Interviewer: The target is an IrrE N-terminal-like domain-containing protein from Lachnospiraceae.

Target sequence: MADSGKVFERLVHLATSKGIIVRFAPLQAYDARLKGNRIAIRQGLPTIEDINYNLAHELAHLYLHYDKGDTVNSKFNEQYEEQADRAAKMLLEVIA

Starting antibody Fv, with heavy (H:) and light (L:) chains each numbered sequentially: VH: EVQLQQSGAELVRPGALVKLSCKASGFTFTDYDIHWVKQRPEQGLELIGWIDPYDGDTIYDPKFQDKASITADTSSNTAYLQLSSLTSEDTAVYYCARSDVTGLGYWGQGTTLTVSS VL: DIKMTQSPSSMSASLGESVTITCKASRDIGVFLSWYQQKPWKSPKTLIYYADKLADGVPSRFSGSGSGQDYSLTISSLESDDTATYYCLQTLGKTWTFGSGTKLELK

In silico complex, binder last:
């Protein structure tokens, strides 16, 4: 199993392959957000594993929900988040 | 080509206010963060703070919370560092740098600020 | 708040030698460490990112290593052009912090 630093590198590589720029940001309400071609991760998350989970979660949204419009304000938001959570967990197991 | 072109040297009096600029080209300005870095003569590098030009959100190092104000103008692709209540401690070279998760990959040429005491 | 302890503060070495500069973080920072070179009167330049990845255009005689809290920059086969100050930077914390710098002079 690769260490968390190697996992982070691989997740960023996946994002980059999709034309997505990964950056840290001073997010207040969320630990990560997908905005346009950017994934912002809250700077100062407690662990590298938290960073990896949040990055994987946003990548999951790219694959599952890119054609769903505003998923944050959708009445299906809870479903979309659960789907992204499950896909993120699978992605982390495969990429490790 | 990624470039960060900084404004020219400044000579100011104590107590004054100064606004330094950092004009970006060669990349989409709102896609990356801009950091400001201070280097006093013969001293090390200190991060002042940074801005996400997409939202205008900022983070400041606590040492600079009451000294510095960072802004961005997306119509001109320019980031600004405003320094207030200047003292001789503010005499330094100030850099802007573009950042992402790998660190500070591209740097401006620096602006020398001299505060006469 | 993550503190970076960089050593040594200065050093001298001969052409062709290898030198090692170290940074110690106050806690585990994983891959979130980068190394910069600053020549006199110039802006800093990235050497290493993700602790051990060589930046584009940087000679392979520069190498980074380390994990957890302990990191090293090694410069092998020193050239006169390597006279500079070297800095580490941690990028995990809420605020990023540089090491204090290592001034390298060639004899």
């Amino acid at each position: 199993m690769a260490d968390s630093g190697k996992v982070f590198e691989r997740l960023v590589h996946l994002a980059t392959s999709k034309g997505i720029i990964v950056r840290f940001a001073p997010l207040q309400a969320y630990d990560a957000r997908l905005k346009g071609n950017r994934i912002a991760i809250r700077q100062g998350l407690p662990t590298i594993e938290d960073i990896n989970y949040n990055l994987a979660h946003e990548l999951a949204h790219l694959y599952l929900h890119y054609d769903k419009g505003d998923t944050v304000n959708s009445k299906f938001n809870e479903q979309y988040e659960e789907q992204a959570d499950r896909a993120a967990k699978m992605l982390l197991e495969v990429i490790a | 080509e990624v470039q960060l072109q900084q404004s020219g040297a400044e000579l100011v009096r104590p107590g004054a206010l100064v606004k330094l600029s950092c004009k970006a080209s060669g990349f989409t300005f709102t896609d990356y963060d801009i950091h400001w870095v201070k280097q006093r003569p013969e001293q090390g590098l200190e991060l002042i703070g940074w801005i996400d030009p997409y939202d205008g959100d900022t983070i400041y190092d606590p040492k600079f919370q009451d000294k510095a104000s960072i802004t961005a103008d997306t119509s001109s692709n320019t980031a600004y560092l405003q320094l207030s209540s200047l003292t001789s401690e503010d005499t330094a070279v100030y850099y802007c740098a573009r950042s992402d998760v790998t660190g500070l990959g591209y740097w401006g040429q620096g602006t020398t600020l001299t505060v006469s005491s | 708040d993550i503190k970076m302890t960089q050593s040594p503060s200065s050093m001298s070495a001969s052409l062709g030698e290898s030198v090692t500069i170290t940074c110690k973080a106050s806690r585990d920072i994983g891959v979130f460490l980068s190394w910069y070179q600053q020549k006199p009167w110039k802006s800093p330049k990235t050497l290493i990112y993700y602790a051990d990845k060589l930046a584009d255009g940087v000679p392979s005689r520069f190498s980074g290593s380390g994990s957890g809290q302990d990191y090293s920059l090694t410069i092998s086969s020193l050239e006169s052009d390597d006279t500079a100050t070297y800095y580490c930077l941690q990028t995990l914390g809420k605020t990023w912090t540089f090491g204090s710098g290592t001034k390298l002079e060639l004899k």

Designer: All structures and binding effects here are computed, and only experiments could confirm them.

Interviewer: What happens with asparagine in place of H:Asp31?

Designer: The aspartate, in CDR-H1, packs on target Ile21 and hydrogen-bonds to Asn37 and, through a backbone contact, Arg23. The modelled interface is about level, so the starting design remains the running best. Asparagine loses only the Asn37 bond, suggesting the charge is dispensable.

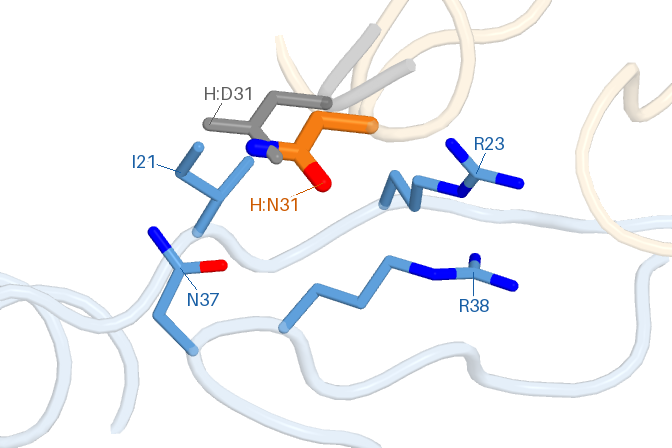
Asparagine in place of H:Asp31 near target Ile21, Arg23, Asn37 and Arg38, with the old side chain gray, the new orange and the target blue. Here and below, any dashes link polar atoms that lie close in one sampled model; only those that persist from model to model count as bonds in the text.

Interviewer: And alanine in place of H:Tyr32, with lysine in place of L:Gly93?

Designer: The tyrosine rests on target Ile21 and has a backbone hydrogen bond with Arg23; the CDR-L3 glycine has one with Gln43. The predicted loss is large, with no reliable pose, and both are discarded. Removing a packing ring or crowding the glycine's site could each be responsible.

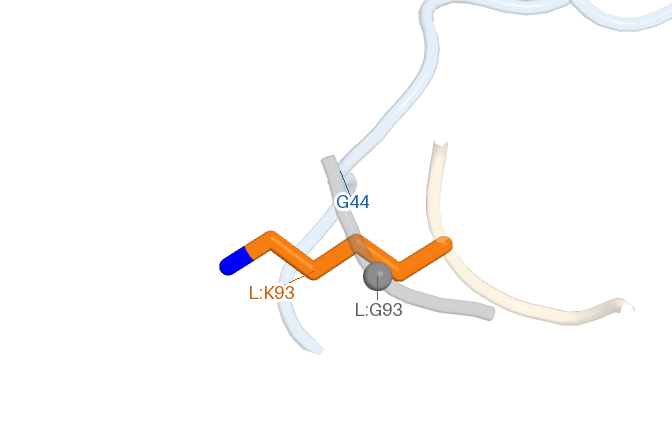
Lysine in place of L:Gly93, with target Gly44.

Interviewer: What about methionine in place of L:Thr91?

Designer: This CDR-L3 threonine only grazes target Phe24. The modelled interface improves, giving a new running best. Methionine merely brushes Phe24 and Gln43, but H:Val101 gains a backbone-to-backbone hydrogen bond with target Val22, so the benefit may be indirect.

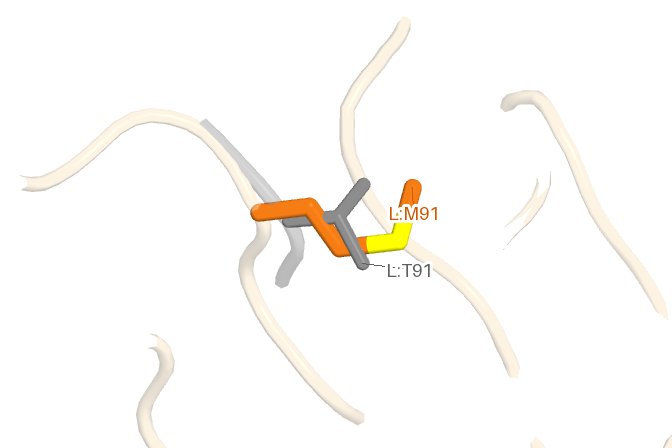
Methionine in place of L:Thr91, with no target residue near enough to draw.

Interviewer: The next round has glycine in place of L:Phe32, asparagine in place of L:Met91 and methionine in place of L:Trp96.

Designer: The CDR-L1 phenylalanine sits against the target's hydrophobic Phe8, Phe24, Ile48 and Ile51. Met91 grazes Phe24 and Gln43, while the tryptophan packs on both and hydrogen-bonds to Gln43. There is a predicted loss, and the set is dropped. Asn91 makes a backbone hydrogen bond with Gln43, but Gly32 has no lasting contact and Met96 hardly any. Losing the aromatic packing is a plausible cause.

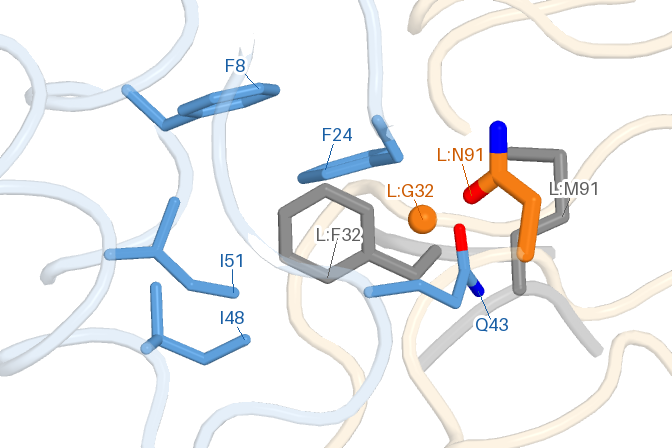
Glycine in place of L:Phe32 and asparagine in place of L:Met91, with target Phe8, Phe24, Gln43, Ile48 and Ile51.

Interviewer: How about serine in place of H:Thr30, tryptophan in place of H:Tyr54 and methionine in place of L:Phe32?

Designer: The threonine has a backbone hydrogen bond with target Arg38, the CDR-H2 tyrosine packs on Lys35 and Arg38, and the phenylalanine covers the hydrophobic patch. Little changes in the prediction, so the running best stands. Serine adds a backbone bond with Arg23, tryptophan keeps the tyrosine's partners, and methionine misses only Ile51. Similar chemistry seems tolerated, though effects could cancel.

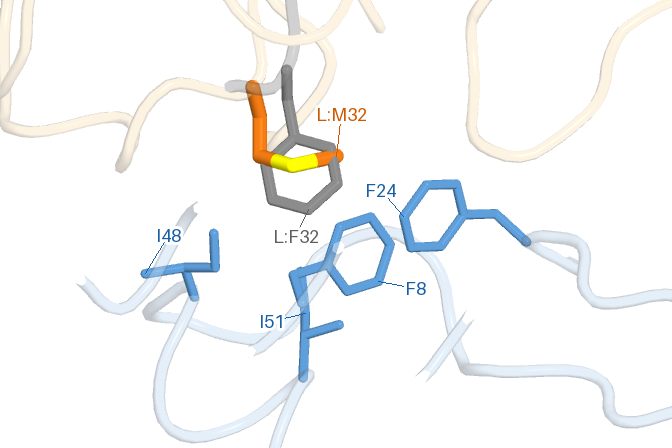
Methionine in place of L:Phe32, with target Phe8, Phe24, Ile48 and Ile51.

Interviewer: What does leucine in place of L:Gly30 do?

Designer: That CDR-L1 glycine lies just within reach of target Ile48. The modelled interface deteriorates sharply, leaving no trustworthy pose, and leucine is rejected. There may be no room for a side chain, or the loop may need glycine's flexibility.

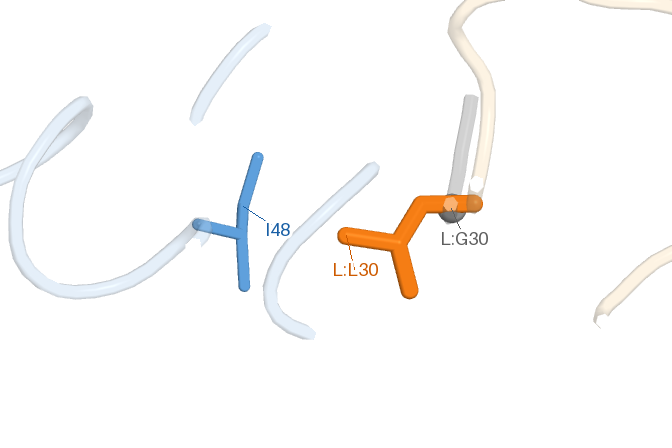
Leucine in place of L:Gly30, with target Ile48.

Interviewer: Now take arginine in place of H:Tyr54, tyrosine in place of H:Asp57 and phenylalanine in place of H:Val101.

Designer: The tyrosine lies on target Lys35 and Arg38, and the aspartate on Pro26. The CDR-H3 valine nestles among Phe8, Val12, Val22, Arg23 and Phe24, with its backbone bonded to Val22. A large predicted loss rules the set out, and the pose becomes uncertain. Phenylalanine may overfill the valine's site, but this round cannot separate the substitutions.

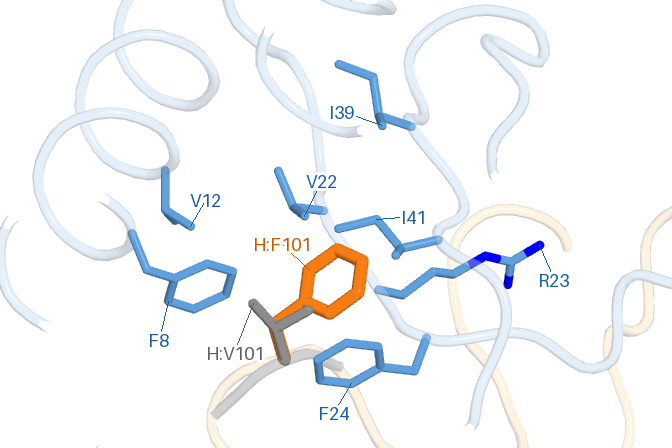
Phenylalanine in place of H:Val101, laid onto the earlier pose, with target Phe8, Val12, Val22, Arg23, Phe24, Ile39 and Ile41.

Interviewer: And glycine in place of H:Asp100?

Designer: This CDR-H3 aspartate makes only glancing contact with target Val22 and Arg23. The modelled interface deteriorates, so aspartate stays. Glycine has no stable contact, and the bonds from H:Val101 to Val22, H:Tyr32 to Arg23 and H:Asp55 to Lys35 disappear. The aspartate may hold the loop in shape.

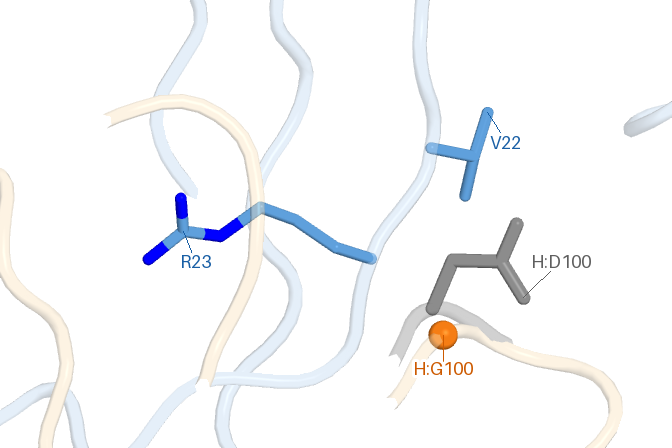
Glycine in place of H:Asp100, with target Val22 and Arg23.

Interviewer: What comes of methionine in place of H:Val101, with tryptophan in place of L:Phe32?

Designer: Both original residues pack on the target patch around Phe8 and Phe24. The pair brings a large predicted loss and no dependable pose, so neither is kept. Both replacements are larger, suggesting crowding, although either alone might be to blame.

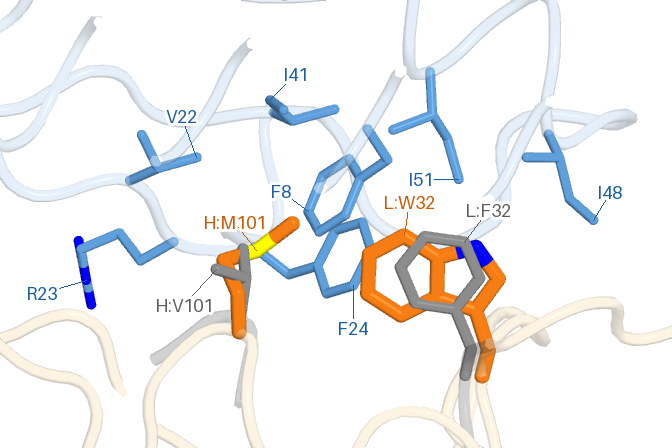
Methionine in place of H:Val101 and tryptophan in place of L:Phe32, with target Phe8, Val22, Arg23, Phe24, Ile41, Ile48 and Ile51.

Interviewer: What about arginine in place of H:Tyr54 by itself?

Designer: The tyrosine packs against target Lys35 and Arg38. The result is a predicted gain and a new running best. Arginine hydrogen-bonds to Asn37 and packs on Arg38, while H:Asp31 and H:Tyr32 lose their backbone bonds with Arg23. The new bond may help offset the like charge of Arg38, as may the binder's nearby aspartates. The earlier triple substitution therefore probably suffered from its other changes.

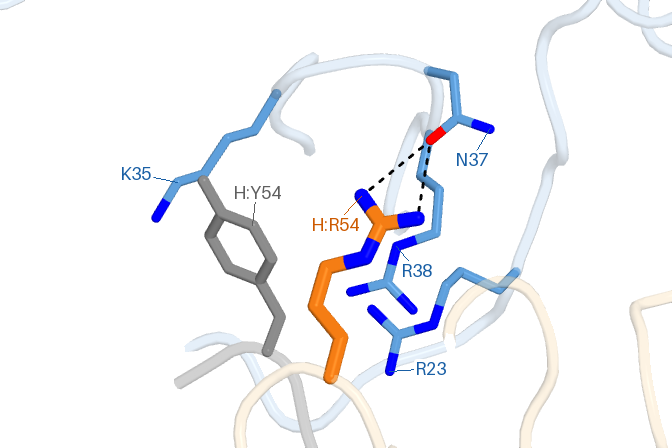
Arginine in place of H:Tyr54, with target Arg23, Lys35, Asn37 and Arg38.

Interviewer: How does tyrosine in place of H:Asp33 fare?

Designer: This CDR-H1 aspartate forms a salt bridge with target Arg23. The modelled interface deteriorates severely, with no convincing pose, and aspartate is retained. A bulky neutral ring probably both removes the charge pairing and crowds the arginine.

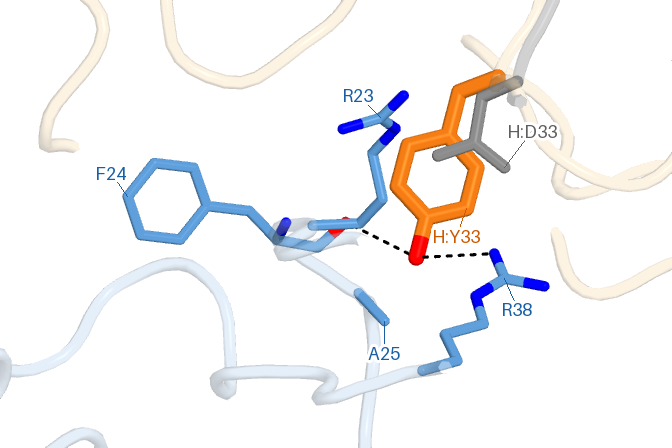
Tyrosine in place of H:Asp33, with target Arg23, Phe24, Ala25 and Arg38.

Interviewer: Consider asparagine in place of H:Asp31, asparagine in place of L:Met91 and serine in place of L:Thr95.

Designer: The aspartate contacts target Ile21 and Asn37, the methionine skims Phe24, and the CDR-L3 threonine skims Gln43. Together they give a predicted gain, and all enter the running best. Asn31 keeps only Ile21, Asn91 still skims Phe24, and Ser95 has no steady partner. H:Trp50 gains packing on Phe24, but the contacts do not clearly explain the gain or credit any one substitution.

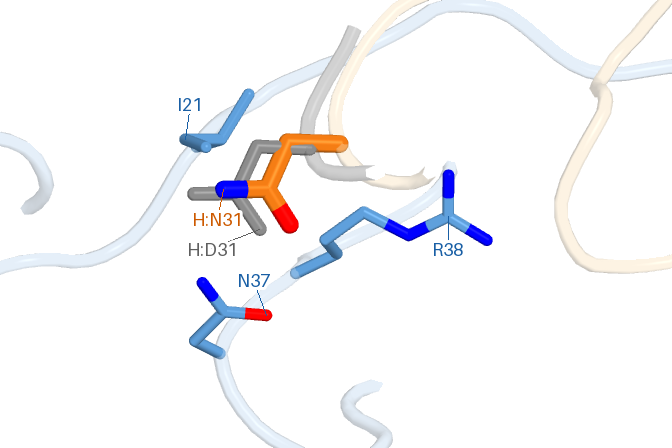
Asparagine in place of H:Asp31, with target Ile21, Asn37 and Arg38.

Interviewer: And isoleucine in place of L:Tyr50, with glutamate in place of L:Asp52?

Designer: Both sit in CDR-L2, facing a target helix. The tyrosine packs on Phe8 and Glu9; the aspartate pairs with Lys6 but lies near the like-charged Glu9. The modelled interface improves, and both are carried forward. Isoleucine keeps the packing, while glutamate loses the salt bridge and remains near Glu9. L:Val31 now packs on Phe8, L:Lys53 packs on Glu9, and H:Val101 regains its Val22 bond, though H:Trp50 loses some packing. Perhaps the pair lets the helix settle closer.

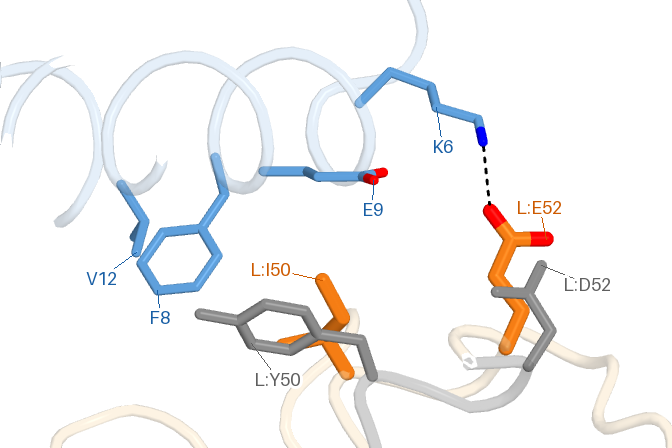
Isoleucine in place of L:Tyr50 and glutamate in place of L:Asp52, with target Lys6, Phe8, Glu9 and Val12.

Interviewer: What follows from serine in place of L:Leu92?

Designer: This CDR-L3 leucine lightly touches target Gly44, Leu45 and Ile51. The predicted loss is large, so leucine stays. Serine grazes Gln43 and Gly44, while the heavy chain loses packing on Pro26 and Arg23 and the backbone bond to Val22. The leucine's hydrophobic bulk may help position the whole antibody.

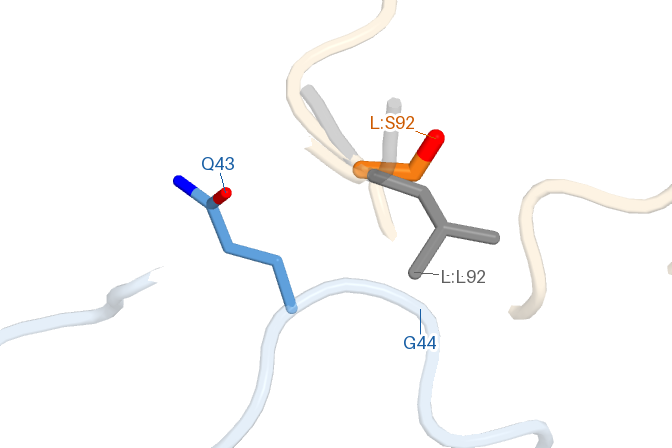
Serine in place of L:Leu92, with the old binder laid onto the new pose, near target Gln43 and Gly44.

Interviewer: And valine in place of H:Ile59?

Designer: The isoleucine, in CDR-H2, packs on target Pro26. The modelled interface is essentially unchanged, and the running best holds. The shorter valine scarcely reaches Pro26, so this contact probably contributes little.

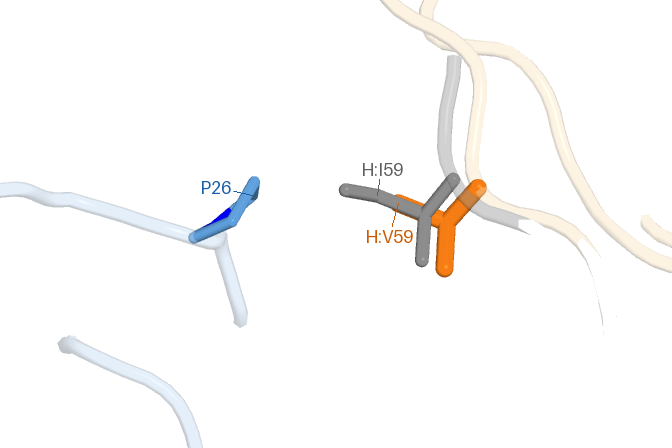
Valine in place of H:Ile59, with target Pro26.

Interviewer: What about glutamine in place of H:Asn31?

Designer: In the running best, asparagine packs on target Ile21 and hydrogen-bonds to Asn37. There is no clear predicted gain or loss, so it remains. Glutamine bonds to the backbones of Gly19 and Asn37 and packs on Ile21 and Arg38, while H:Val101 loses packing on Arg23. Extra contacts here seem to buy little.

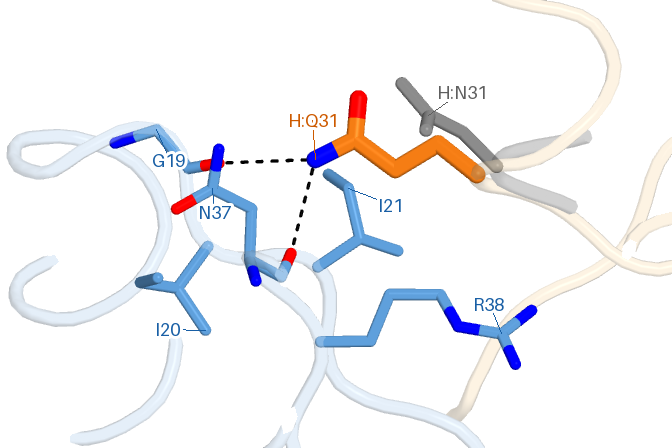
Glutamine in place of H:Asn31, with target Gly19, Ile20, Ile21, Asn37 and Arg38.

Interviewer: How does threonine in place of L:Val31 compare?

Designer: This CDR-L1 valine packs on target Gly5, Phe8 and Ile48. The modelled interface deteriorates, and threonine is set aside. It keeps only Gly5, and although H:Trp50 gains contacts, H:Val101 loses its Val22 bond. Exchanging a methyl for a hydroxyl probably suits this nonpolar surface poorly.

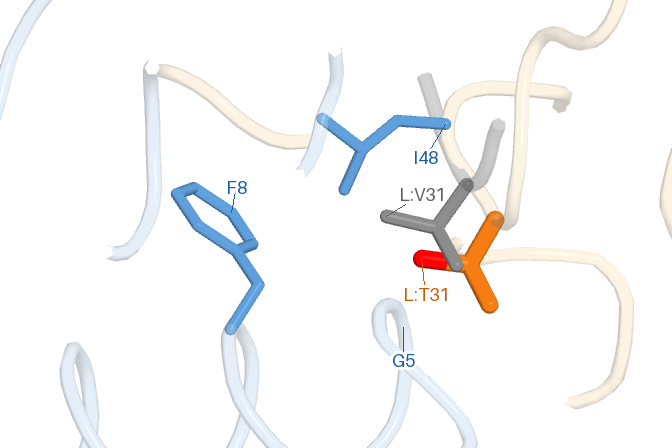
Threonine in place of L:Val31, with target Gly5, Phe8 and Ile48.

Interviewer: Which design comes out best overall?

Designer: The one carrying H:Asn31, H:Arg54, L:Ile50, L:Glu52, L:Asn91 and L:Ser95. It shows a large predicted gain over the start, with a confidently modelled interface.

Its sequence: VH: EVQLQQSGAELVRPGALVKLSCKASGFTFTNYDIHWVKQRPEQGLELIGWIDPRDGDTIYDPKFQDKASITADTSSNTAYLQLSSLTSEDTAVYYCARSDVTGLGYWGQGTTLTVSS VL: DIKMTQSPSSMSASLGESVTITCKASRDIGVFLSWYQQKPWKSPKTLIYIAEKLADGVPSRFSGSGSGQDYSLTISSLESDDTATYYCLQNLGKSWTFGSGTKLELK

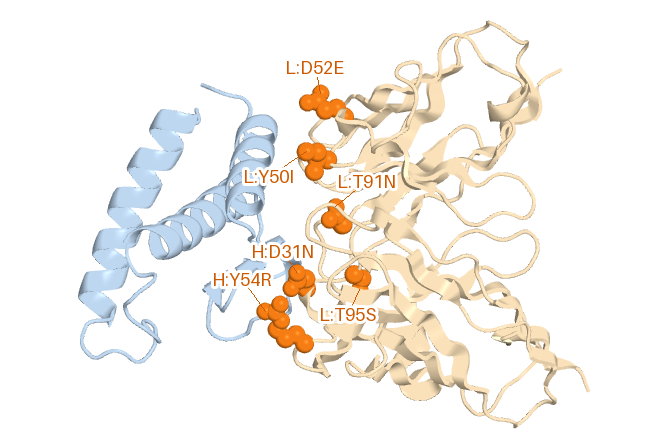
The whole final complex, with the target pale blue, the binder pale orange and side chains that differ from the start as orange spheres.

Interviewer: What does this target want from a binder?

Designer: The predictions favor well-fitted hydrophobic side chains on the target patch around Phe8, Phe24 and Ile48: valine at H:101 and L:31, phenylalanine at L:32 and isoleucine at L:50, with L:Leu92 alongside. The backbone bond from H:Val101 to target Val22 often accompanies the better designs.

They also favor acidic partners for target Arg23 and Arg38, supplied by H:Asp33, H:Asp52 and H:Asp55, with H:Arg54 reaching Asn37 and L:Lys53 pairing with Glu9. H:31 and H:59 tolerate conservative changes.

They argue against bulk at L:Gly30, replacing H:Asp33 with a ring, stripping the side chain from H:Asp100, and making L:Val31 or L:Leu92 polar. Enlarging H:Val101 also looks risky, though it appears only in combinations. Even residues that hardly reach the target can matter to the predicted fit.